The target is a DUF4333 domain-containing protein from Mycobacteroides.

Target sequence: MSRLTALVLAGLLLSGCEAHFSVGSSSPELTKAKLEAGLKDAIKEKAGVTVGSVSCDGALKGEKGATQRCAVVDGEGKTIGVTVRTTDVQGSQIFFNWKVDDQPAGPVT

Starting binder: QRRLRRLEEMEIRSEDDLRRAFREFFEEYEEFKRNGGGEVEVLLRIAERYIEVYEEFKEIYEDSDLVLRYRLMRAYRERLRRRLRRRRRRRRQ

Backbone model:
């Protein structure tokens, strides 16, 4: 009689929170390479752009609230800083969102 | 081209309009790069309008995908501006 509680929580995670994405992992973290691929896919899904590359500083731990810093490079060399955060872990699935880092205004001509 | 004109005439009044305008612009920009150009002035006008609309309302836009699109659009605008300046100098000489 308590089976309905778990479905409500799962529905909230899938119901339109910003760029939440999951990547399967057999370990308690996303390796650097899996995180980079997952973030690239998340950006394509949410922003409709295929970036040139993603380079993260390391793995993303499968612990809610864990963060990792990444750099996203477009097809012509523009680098944009992004921070990813683990939002949930369900079995072997690690869910994360991402936020563009604050940075100074671009070059002024 | 008909897609580029429709994009130029698109009304941008909401966050979803910004997302749609960016997606269509990105498709046209990638094609422009592959085909060696030709519509620099039109692409630049579209990029300028996109940025103008975003900056008018940016205090209420906190979605990371909109911020990423904006940062990219500014880079596209600068790249298009440089190309147009080089073309205009050659025409004057």
């Amino acid at each position: 009689m308590s089976r309905l509680t778990a479905l409500v929580l799962a529905g909230l995670l899938l119901s339109g929170c910003e760029a939440h994405f999951s990547v399967g992992s057999s370990s308690p973290e996303l390796t650097k390479a899996k995180l980079e691929a997952g973030l690239k896919d998340a950006i394509k899904e949410k922003a409709g752009v295929t970036v040139g590359s993603v380079s993260c500083d390391g793995a993303l731990k499968g612990e809610k609230g864990a963060t990792q810093r990444c750099a996203v490079v477009d097809g012509e060399g523009k680098t944009i800083g992004v921070t990813v955060r683990t939002t949930d872990v369900q079995g072997s699935q690690i869910f994360f969102n991402w936020k563009v880092d604050d940075q100074p205004a671009g070059p002024v001509t | 081209q008909r897609r580029l004109r429709r994009l130029e005439e698109m009304e941008i009044r909401s966050e979803d309009d910004l997302r749609r305008a960016f997606r269509e612009f990105f498709e046209e920009y990638e094609e422009f790069k592959r085909n060696g150009g030709g519509e620099v002035e039109v692409l630049l006008r579209i990029a300028e309008r996109y940025i103008e609309v975003y900056e008018e309302f940016k205090e209420i836009y906190e979605d990371s995908d909109l911020v990423l699109r904006y940062r990219l659009m500014r880079a596209y605008r600068e790249r298009l501006r440089r190309r147009l300046r080089r073309r205009r100098r050659r025409r004057r000489q």

All structures and effects on binding described here are computed predictions, not measurements.

The first trial, Val67→Thr + Arg79→Ile, is predicted to bind far worse than the starting design, which remains the parent. Both edits lie in binder helix 4, where Val67 rests against target Val100 and Arg79 forms salt bridges with target Asp74 and Glu76. The variant has no reliable placement on the target. Adding polarity to a nonpolar contact and removing a charge pair could both contribute.

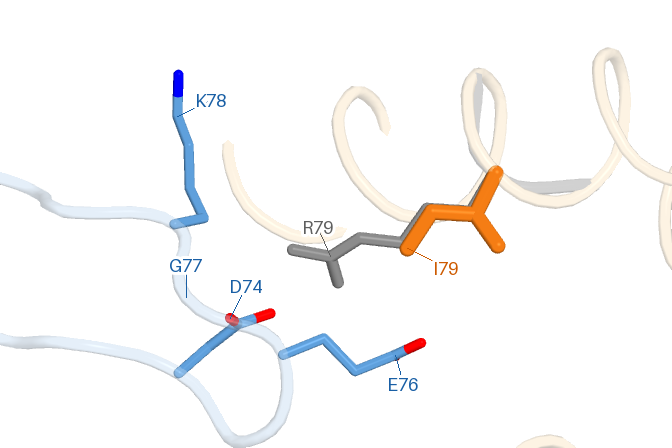
Arg79→Ile laid onto the parent's pose, with the old side chain gray, the new one orange and target residues, including Asp74 and Glu76, blue. Throughout, dashed lines are the polar contacts of just the one model drawn; the text counts only contacts that most of the models share.

Asp65→Trp + Arg79→His is a much poorer predicted binder. In the parent, Asp65 of helix 4 lies against the target's helical Lys46 and Ala47. Tryptophan needs much more room, while histidine is shorter than arginine and mostly neutral. The predicted complex is too uncertain to show which matters.

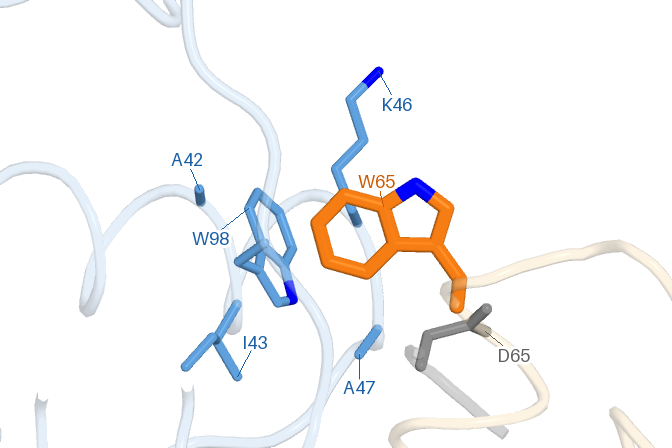
Asp65→Trp with target Ile43, Lys46, Ala47 and Trp98.

Asp63→Asn + Arg79→Lys comes out far behind in the prediction, with no dependable binding geometry. Binder Asp63 is a loop residue without a lasting target contact. Lysine keeps the charge at position 79 but lacks arginine's broad guanidinium group, so charge alone may be insufficient, although the loop edit could also be responsible.

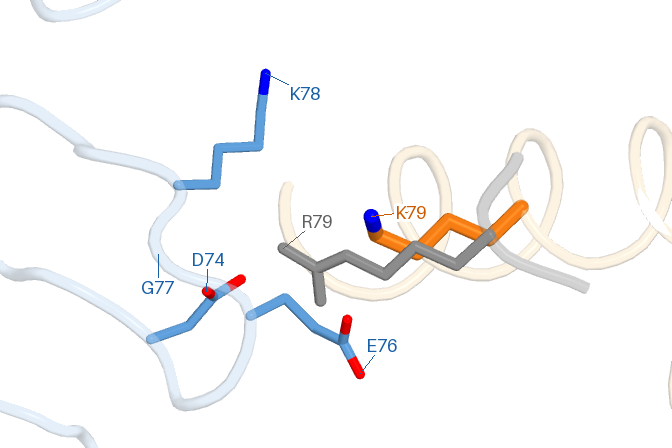
Arg79→Lys with target Asp74, Glu76 and Lys78.

Asp65→Tyr + Arg69→Lys is predicted to bind about as well as the parent and is not kept. The pose shifts, and Tyr65 reaches target Cys17, Ile43 and Trp98 as well as Lys46 and Ala47. Lys69, also in helix 4, retains arginine's hydrogen bond to the target's Ala47 backbone but loses the one to Lys46. Gains and losses may cancel.

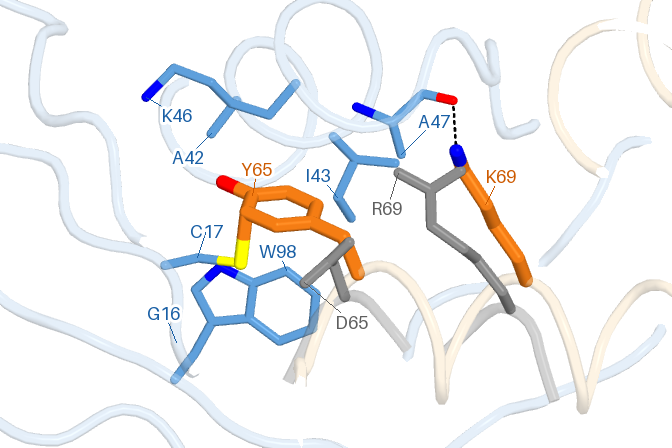
Asp65→Tyr + Arg69→Lys with target Cys17, Ile43, Lys46, Ala47 and Trp98.

Phe26→His + Lys33→Val, both in binder helix 2, is expected to reduce affinity greatly. His26 still meets target Val49, but Val33 cannot make lysine's salt bridge and only grazes target Glu76. Binder Arg69 loses its backbone hydrogen bonds and Leu72 leaves Val49, while Asp65 gains a bond to the target's Ala47 backbone. The disturbance thus extends to helix 4.

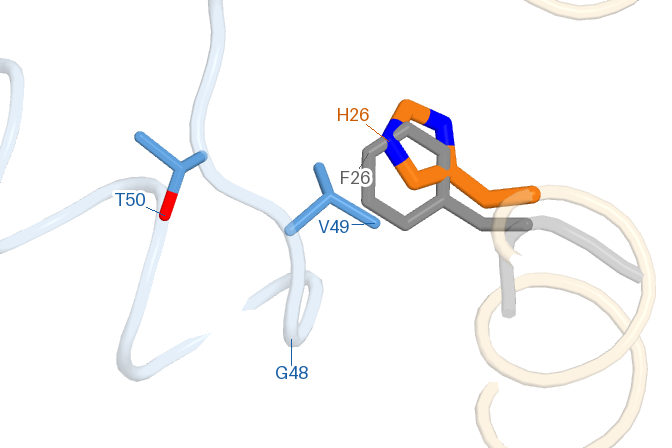
Phe26→His with target Gly48, Val49 and Thr50.

With Phe26→Asp + Tyr29→Phe, the design is far inferior by the score and cannot be placed with confidence. Aspartate puts a charge where the parent touches nonpolar target Val49. Phenylalanine lacks the hydroxyl through which Tyr29, in helix 2, hydrogen bonds to target Glu76. Either change could be costly.

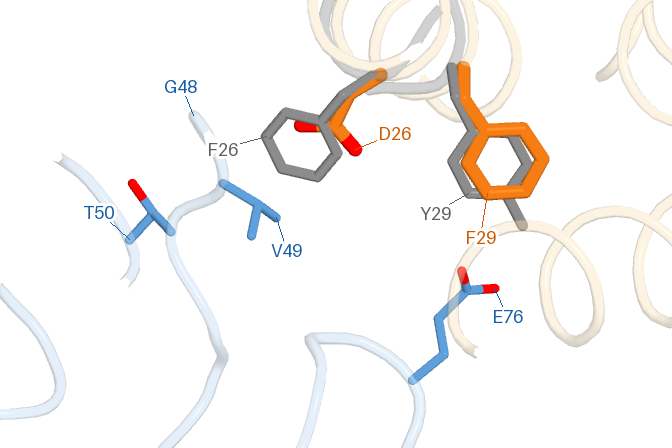
Phe26→Asp + Tyr29→Phe laid onto the parent's pose, with target Val49 and Glu76.

Phe22→Leu + Arg71→Gly is predicted to bind much worse, and its position on the target is unresolved. Phe22 of helix 2 normally contacts target Val49. Arg71 of helix 4 lies along target Ile80 and Gln103 and hydrogen bonds to the Asp101 backbone. Glycine offers none of these side-chain interactions and tends to destabilize helices.

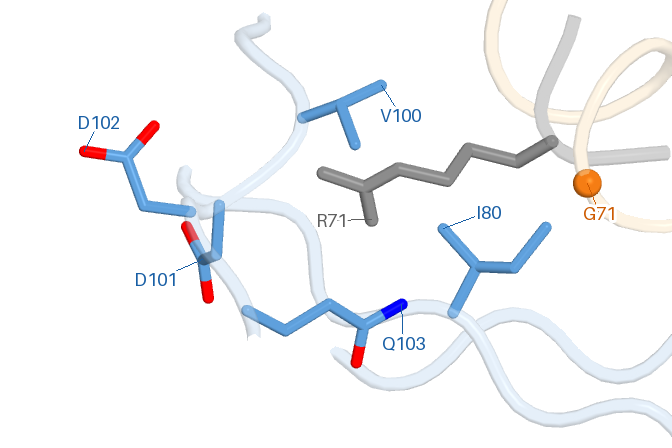
Arg71→Gly laid onto the parent's pose, with target Ile80, Asp101 and Gln103.

Arg71→Ser + Arg79→Tyr also falls far behind in the prediction, without a trustworthy complex. Serine is probably too short to span target Ile80 and the Asp101 backbone, and tyrosine cannot form salt bridges with target Asp74 and Glu76. The two effects cannot be separated.

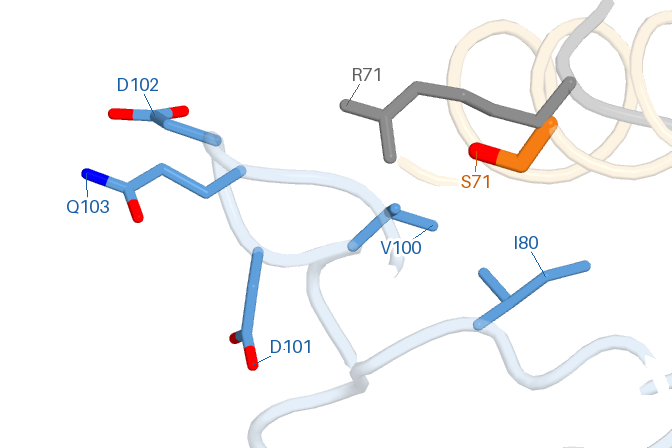
Arg71→Ser with target Ile80, Val100, Asp101 and Gln103.

Phe22→Glu + Ala75→Gln yields a far poorer predicted binder whose pose is uncertain. Glutamate replaces the aromatic ring beside target Val49 with a charge, which is costly to bury. Glutamine needs more space than Ala75, which sits in helix 4 against target Lys78.

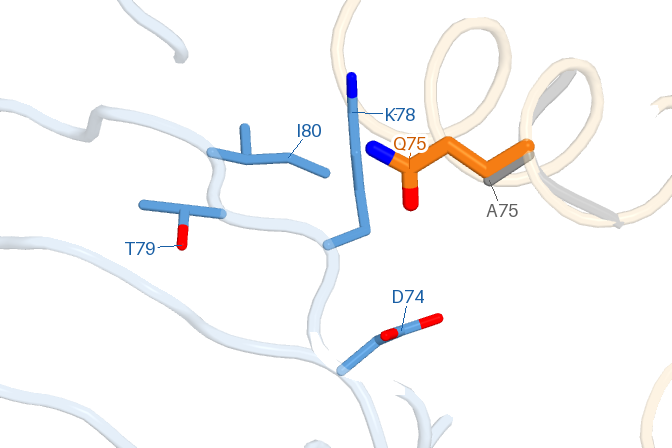
Ala75→Gln laid onto the parent's pose, with target Asp74, Lys78 and Ile80.

Tyr76→Phe + Arg79→Gly is expected to reduce affinity sharply. In helix 4, binder position 76 trades a faint contact with target Asp74 for one with Glu76, and Gly79 loses the salt bridges. Binder Arg82 now pairs with Glu76, but Tyr29 and Lys33 no longer lie closely against it. The new salt bridge apparently cannot compensate.

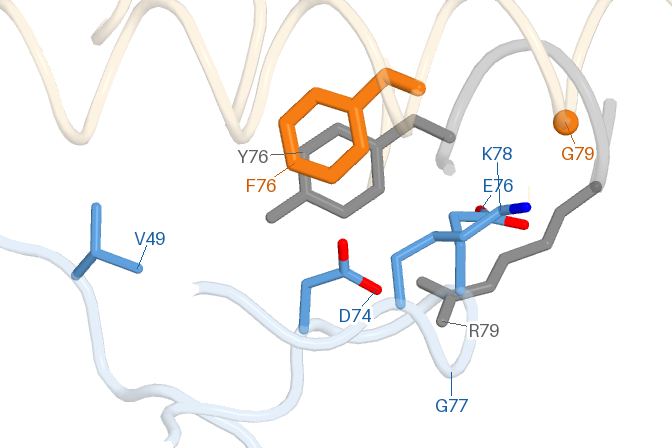
Tyr76→Phe + Arg79→Gly with target Asp74, Glu76 and Lys78.

Phe26→Leu + Arg82→Glu is predicted to bind better and becomes the parent. Leu26 only brushes target Gly48 and Val49, whereas phenylalanine sat firmly against Val49. Position 82, in helix 4, has no persistent target contact before or after. The contacts do not explain the gain, and neither edit can be credited alone.

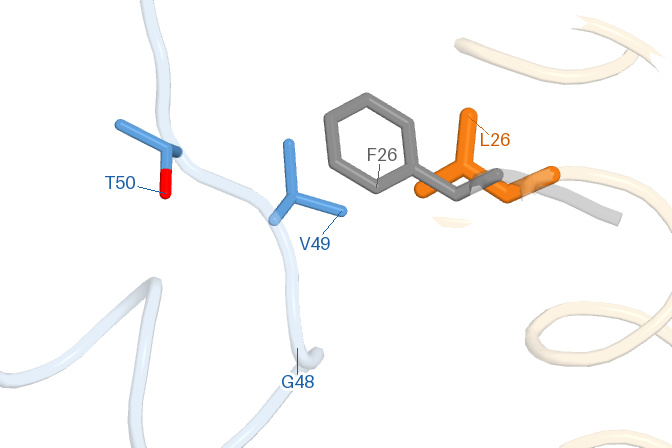
Phe26→Leu with target Gly48, Val49 and Thr50.

Tyr50→Leu + Ala75→Asn is far inferior by the score to this new parent. Asn75 adds a hydrogen bond to target Asp74 and stays against Lys78. Binder Lys33 and Tyr76 gain bonds to the target's Gly75 backbone, and Tyr76 settles against Glu76, but Phe22 leaves target Val49. Position 50, in helix 3, is outside the interface, so any effect there is probably indirect.

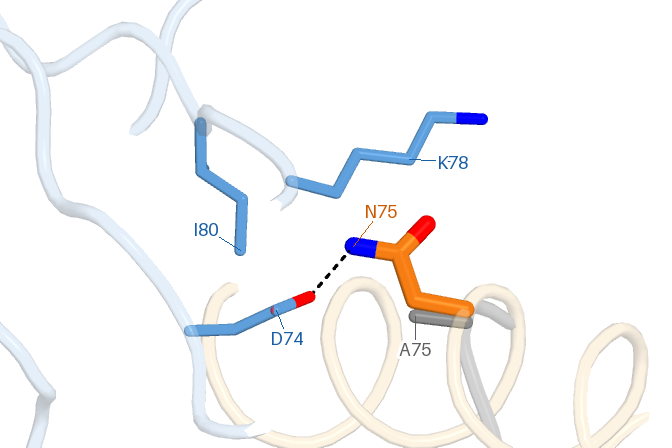
Ala75→Asn with target Asp74, Lys78 and Ile80.

Ser64→Asp + Ala75→Asn comes out behind in the prediction. Asn75 again bonds to target Asp74, and binder Tyr76 meets target Glu76. However, Asp64 in helix 4 loses serine's hydrogen bond to the target's Trp98 backbone, despite touching Trp98 and Lys99. Binder Arg79 also loses its salt bridge to Asp74, and Lys33 fits less closely against Glu76.

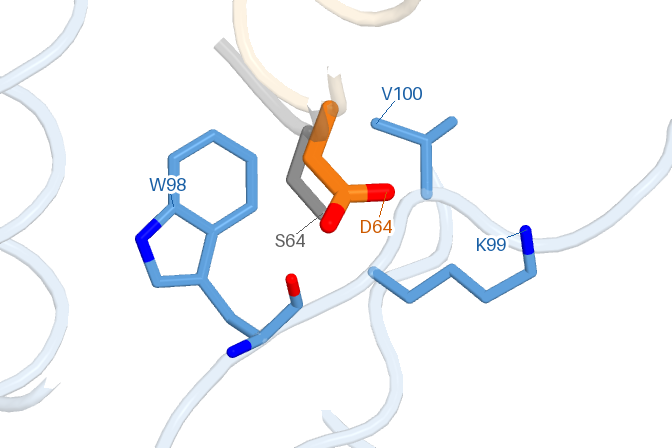
Ser64→Asp with target Trp98, Lys99 and Val100.

Ser64→Asn + Leu68→Val is a much poorer predicted binder, with no credible pose. In the parent, Leu68 of helix 4 fills a hydrophobic patch formed by target Ile43, Ile80, Trp98 and Val100. Valine is shorter and less suited to a helix, so it may underfill the patch, while asparagine may not reproduce serine's backbone bond.

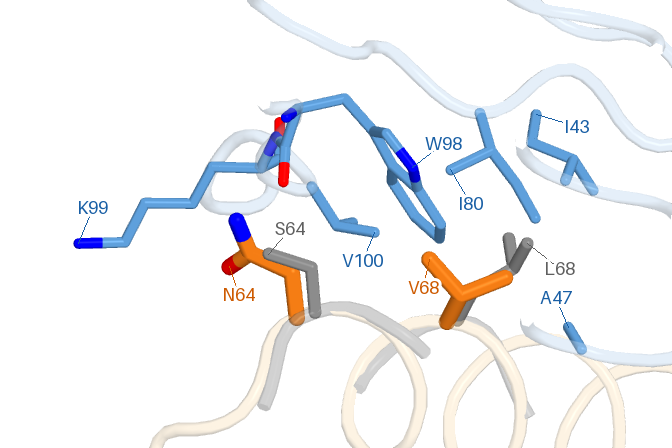
Ser64→Asn + Leu68→Val laid onto the parent's pose, with target Ile43, Ile80, Trp98 and Val100.

Phe22→Ile + Arg79→Lys is predicted to bind far worse, and the complex is poorly defined. Both edits keep the general chemistry but change the shape presented to target Val49 and to the acidic Asp74 and Glu76. Each substitution tried for Phe22 accompanies a large predicted loss, though always alongside another edit.

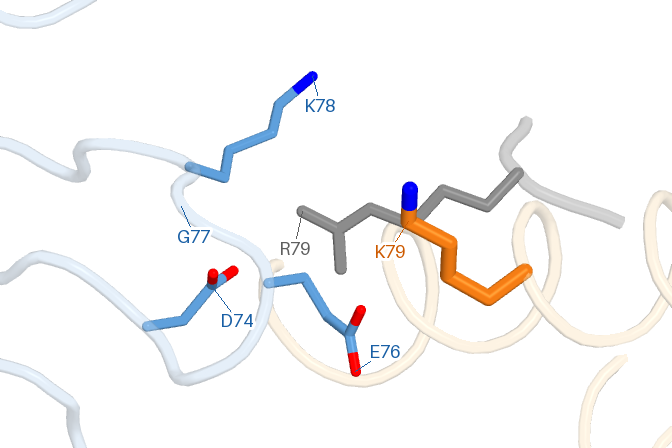
Arg79→Lys with target Asp74, Glu76 and Lys78.

Arg69→Lys + Ala75→Leu is expected to reduce affinity. Lys69 touches target Ala47 but makes neither of arginine's backbone hydrogen bonds. Leu75 remains against target Lys78 without gaining a partner. Binder Tyr29 loses its hold on target Glu76 and Lys33 loosens there, possibly because the bulkier leucine displaces that edge of the interface.

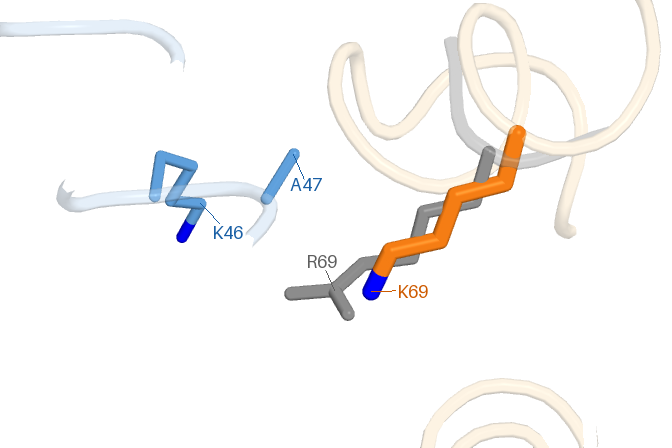
Arg69→Lys with target Lys46 and Ala47.

Ala75→Asn + Arg79→Ser is superior by the score and becomes the parent. Asn75 hydrogen bonds to target Asp74 while staying against Lys78, and Ser79 replaces the salt bridges with a hydrogen bond to target Glu76. Binder Tyr76 moves against Glu76, while Lys33 loses close contact but keeps its salt bridge. The two short polar residues seem to divide arginine's job between them. That could explain why the pair helps when Asn75 beside Arg79, and other replacements of Arg79 beside Ala75, come out behind, though those variants carry other edits too.

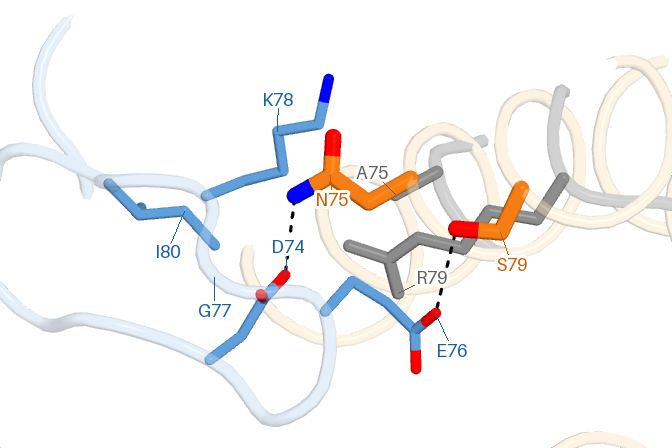
Ala75→Asn + Arg79→Ser with target Asp74, Glu76 and Lys78.

Val67→Ile + Met73→Ala comes out far behind this parent in the prediction. Ile67 still contacts target Val100, and position 73 in helix 4 has no stable target contact in either form. Binder Arg71 leaves target Gln103, while Ser79 nestles against Glu76. These small changes hardly explain the drop, and losing methionine may affect the binder's own packing.

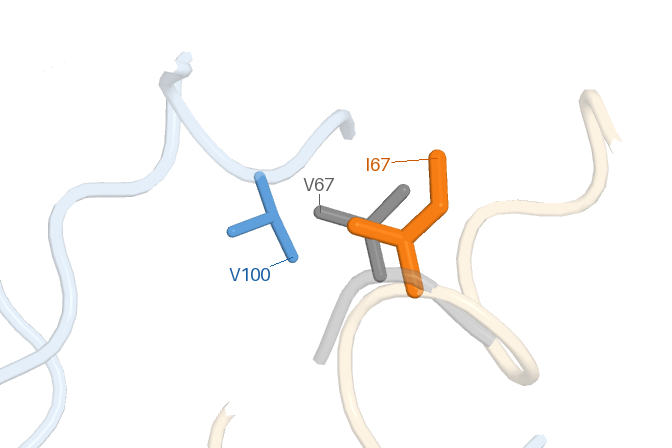
Val67→Ile with target Val100.

Ser64→Asp + Arg92→His is predicted to bind worse. Asp64 stays beside target Trp98 but again lacks the backbone hydrogen bond, and position 92, near the end of helix 4, is away from the interface. New contacts from binder Leu26, Glu78 and Ser79 to target Val49, Lys78 and Glu76, respectively, do not make up the difference. Both Asp64 variants suggest that serine's bond matters.

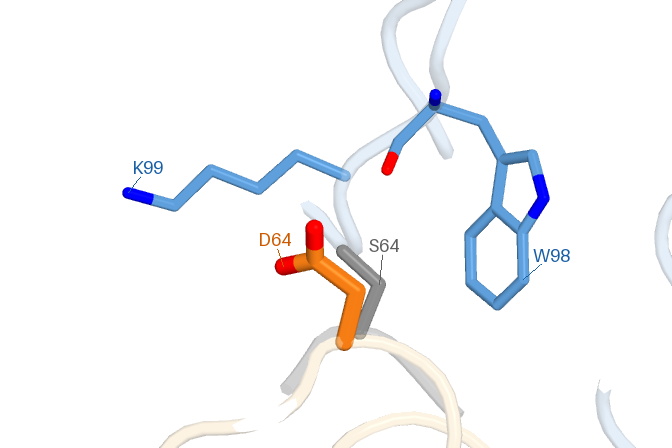
Ser64→Asp with target Trp98 and Lys99.

The best design carries Phe26→Leu + Ala75→Asn + Arg79→Ser + Arg82→Glu. It is predicted to bind better than the starting design, and its interface is modelled with confidence.

Final binder: QRRLRRLEEMEIRSEDDLRRAFREFLEEYEEFKRNGGGEVEVLLRIAERYIEVYEEFKEIYEDSDLVLRYRLMRNYRESLRERLRRRRRRRRQ

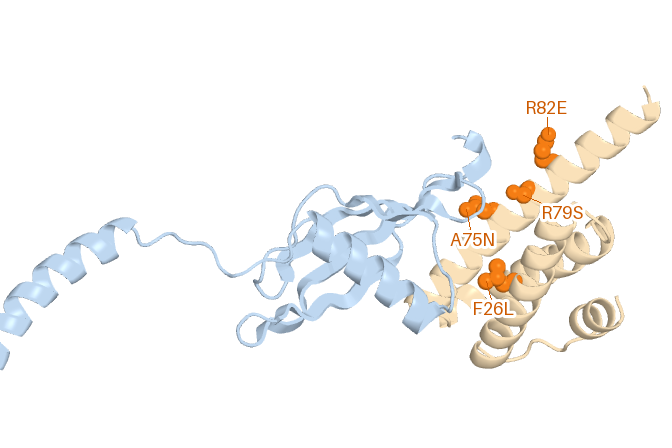
The whole final complex, with the target pale blue, the binder pale orange and side chains that differ from the start as orange spheres.

The predictions favor a binder whose helix 4 combines a hydrophobic center with well-placed hydrogen bonds, although paired edits leave each residue's share uncertain. Binder Leu68 fills the patch of target Ile43, Ile80, Trp98 and Val100, flanked by nonpolar Val67 and Leu72. Around it, the target's backbone is best served by a small hydroxyl at binder position 64 for Trp98, arginine at 69 for Lys46 and Ala47, and arginine at 71 for Asp101. Position 65 can accommodate tyrosine, at least together with Lys69.

At target Asp74 and Glu76, the favored arrangement is the short, neutral pair Asn75 and Ser79, supported from binder helix 2 by the Tyr29 hydroxyl and the Lys33 charge. Target Val49 is best met by binder Phe22, with leucine tolerated at 26.

The predictions argue against acidic residues facing Val49, shortening Leu68 or Arg71, replacing Ser64, and removing Arg79 without supplying hydrogen bond partners for both target acids. They also counsel care with binder Tyr50 and Met73, which lie outside the interface yet are replaced in variants with large predicted losses.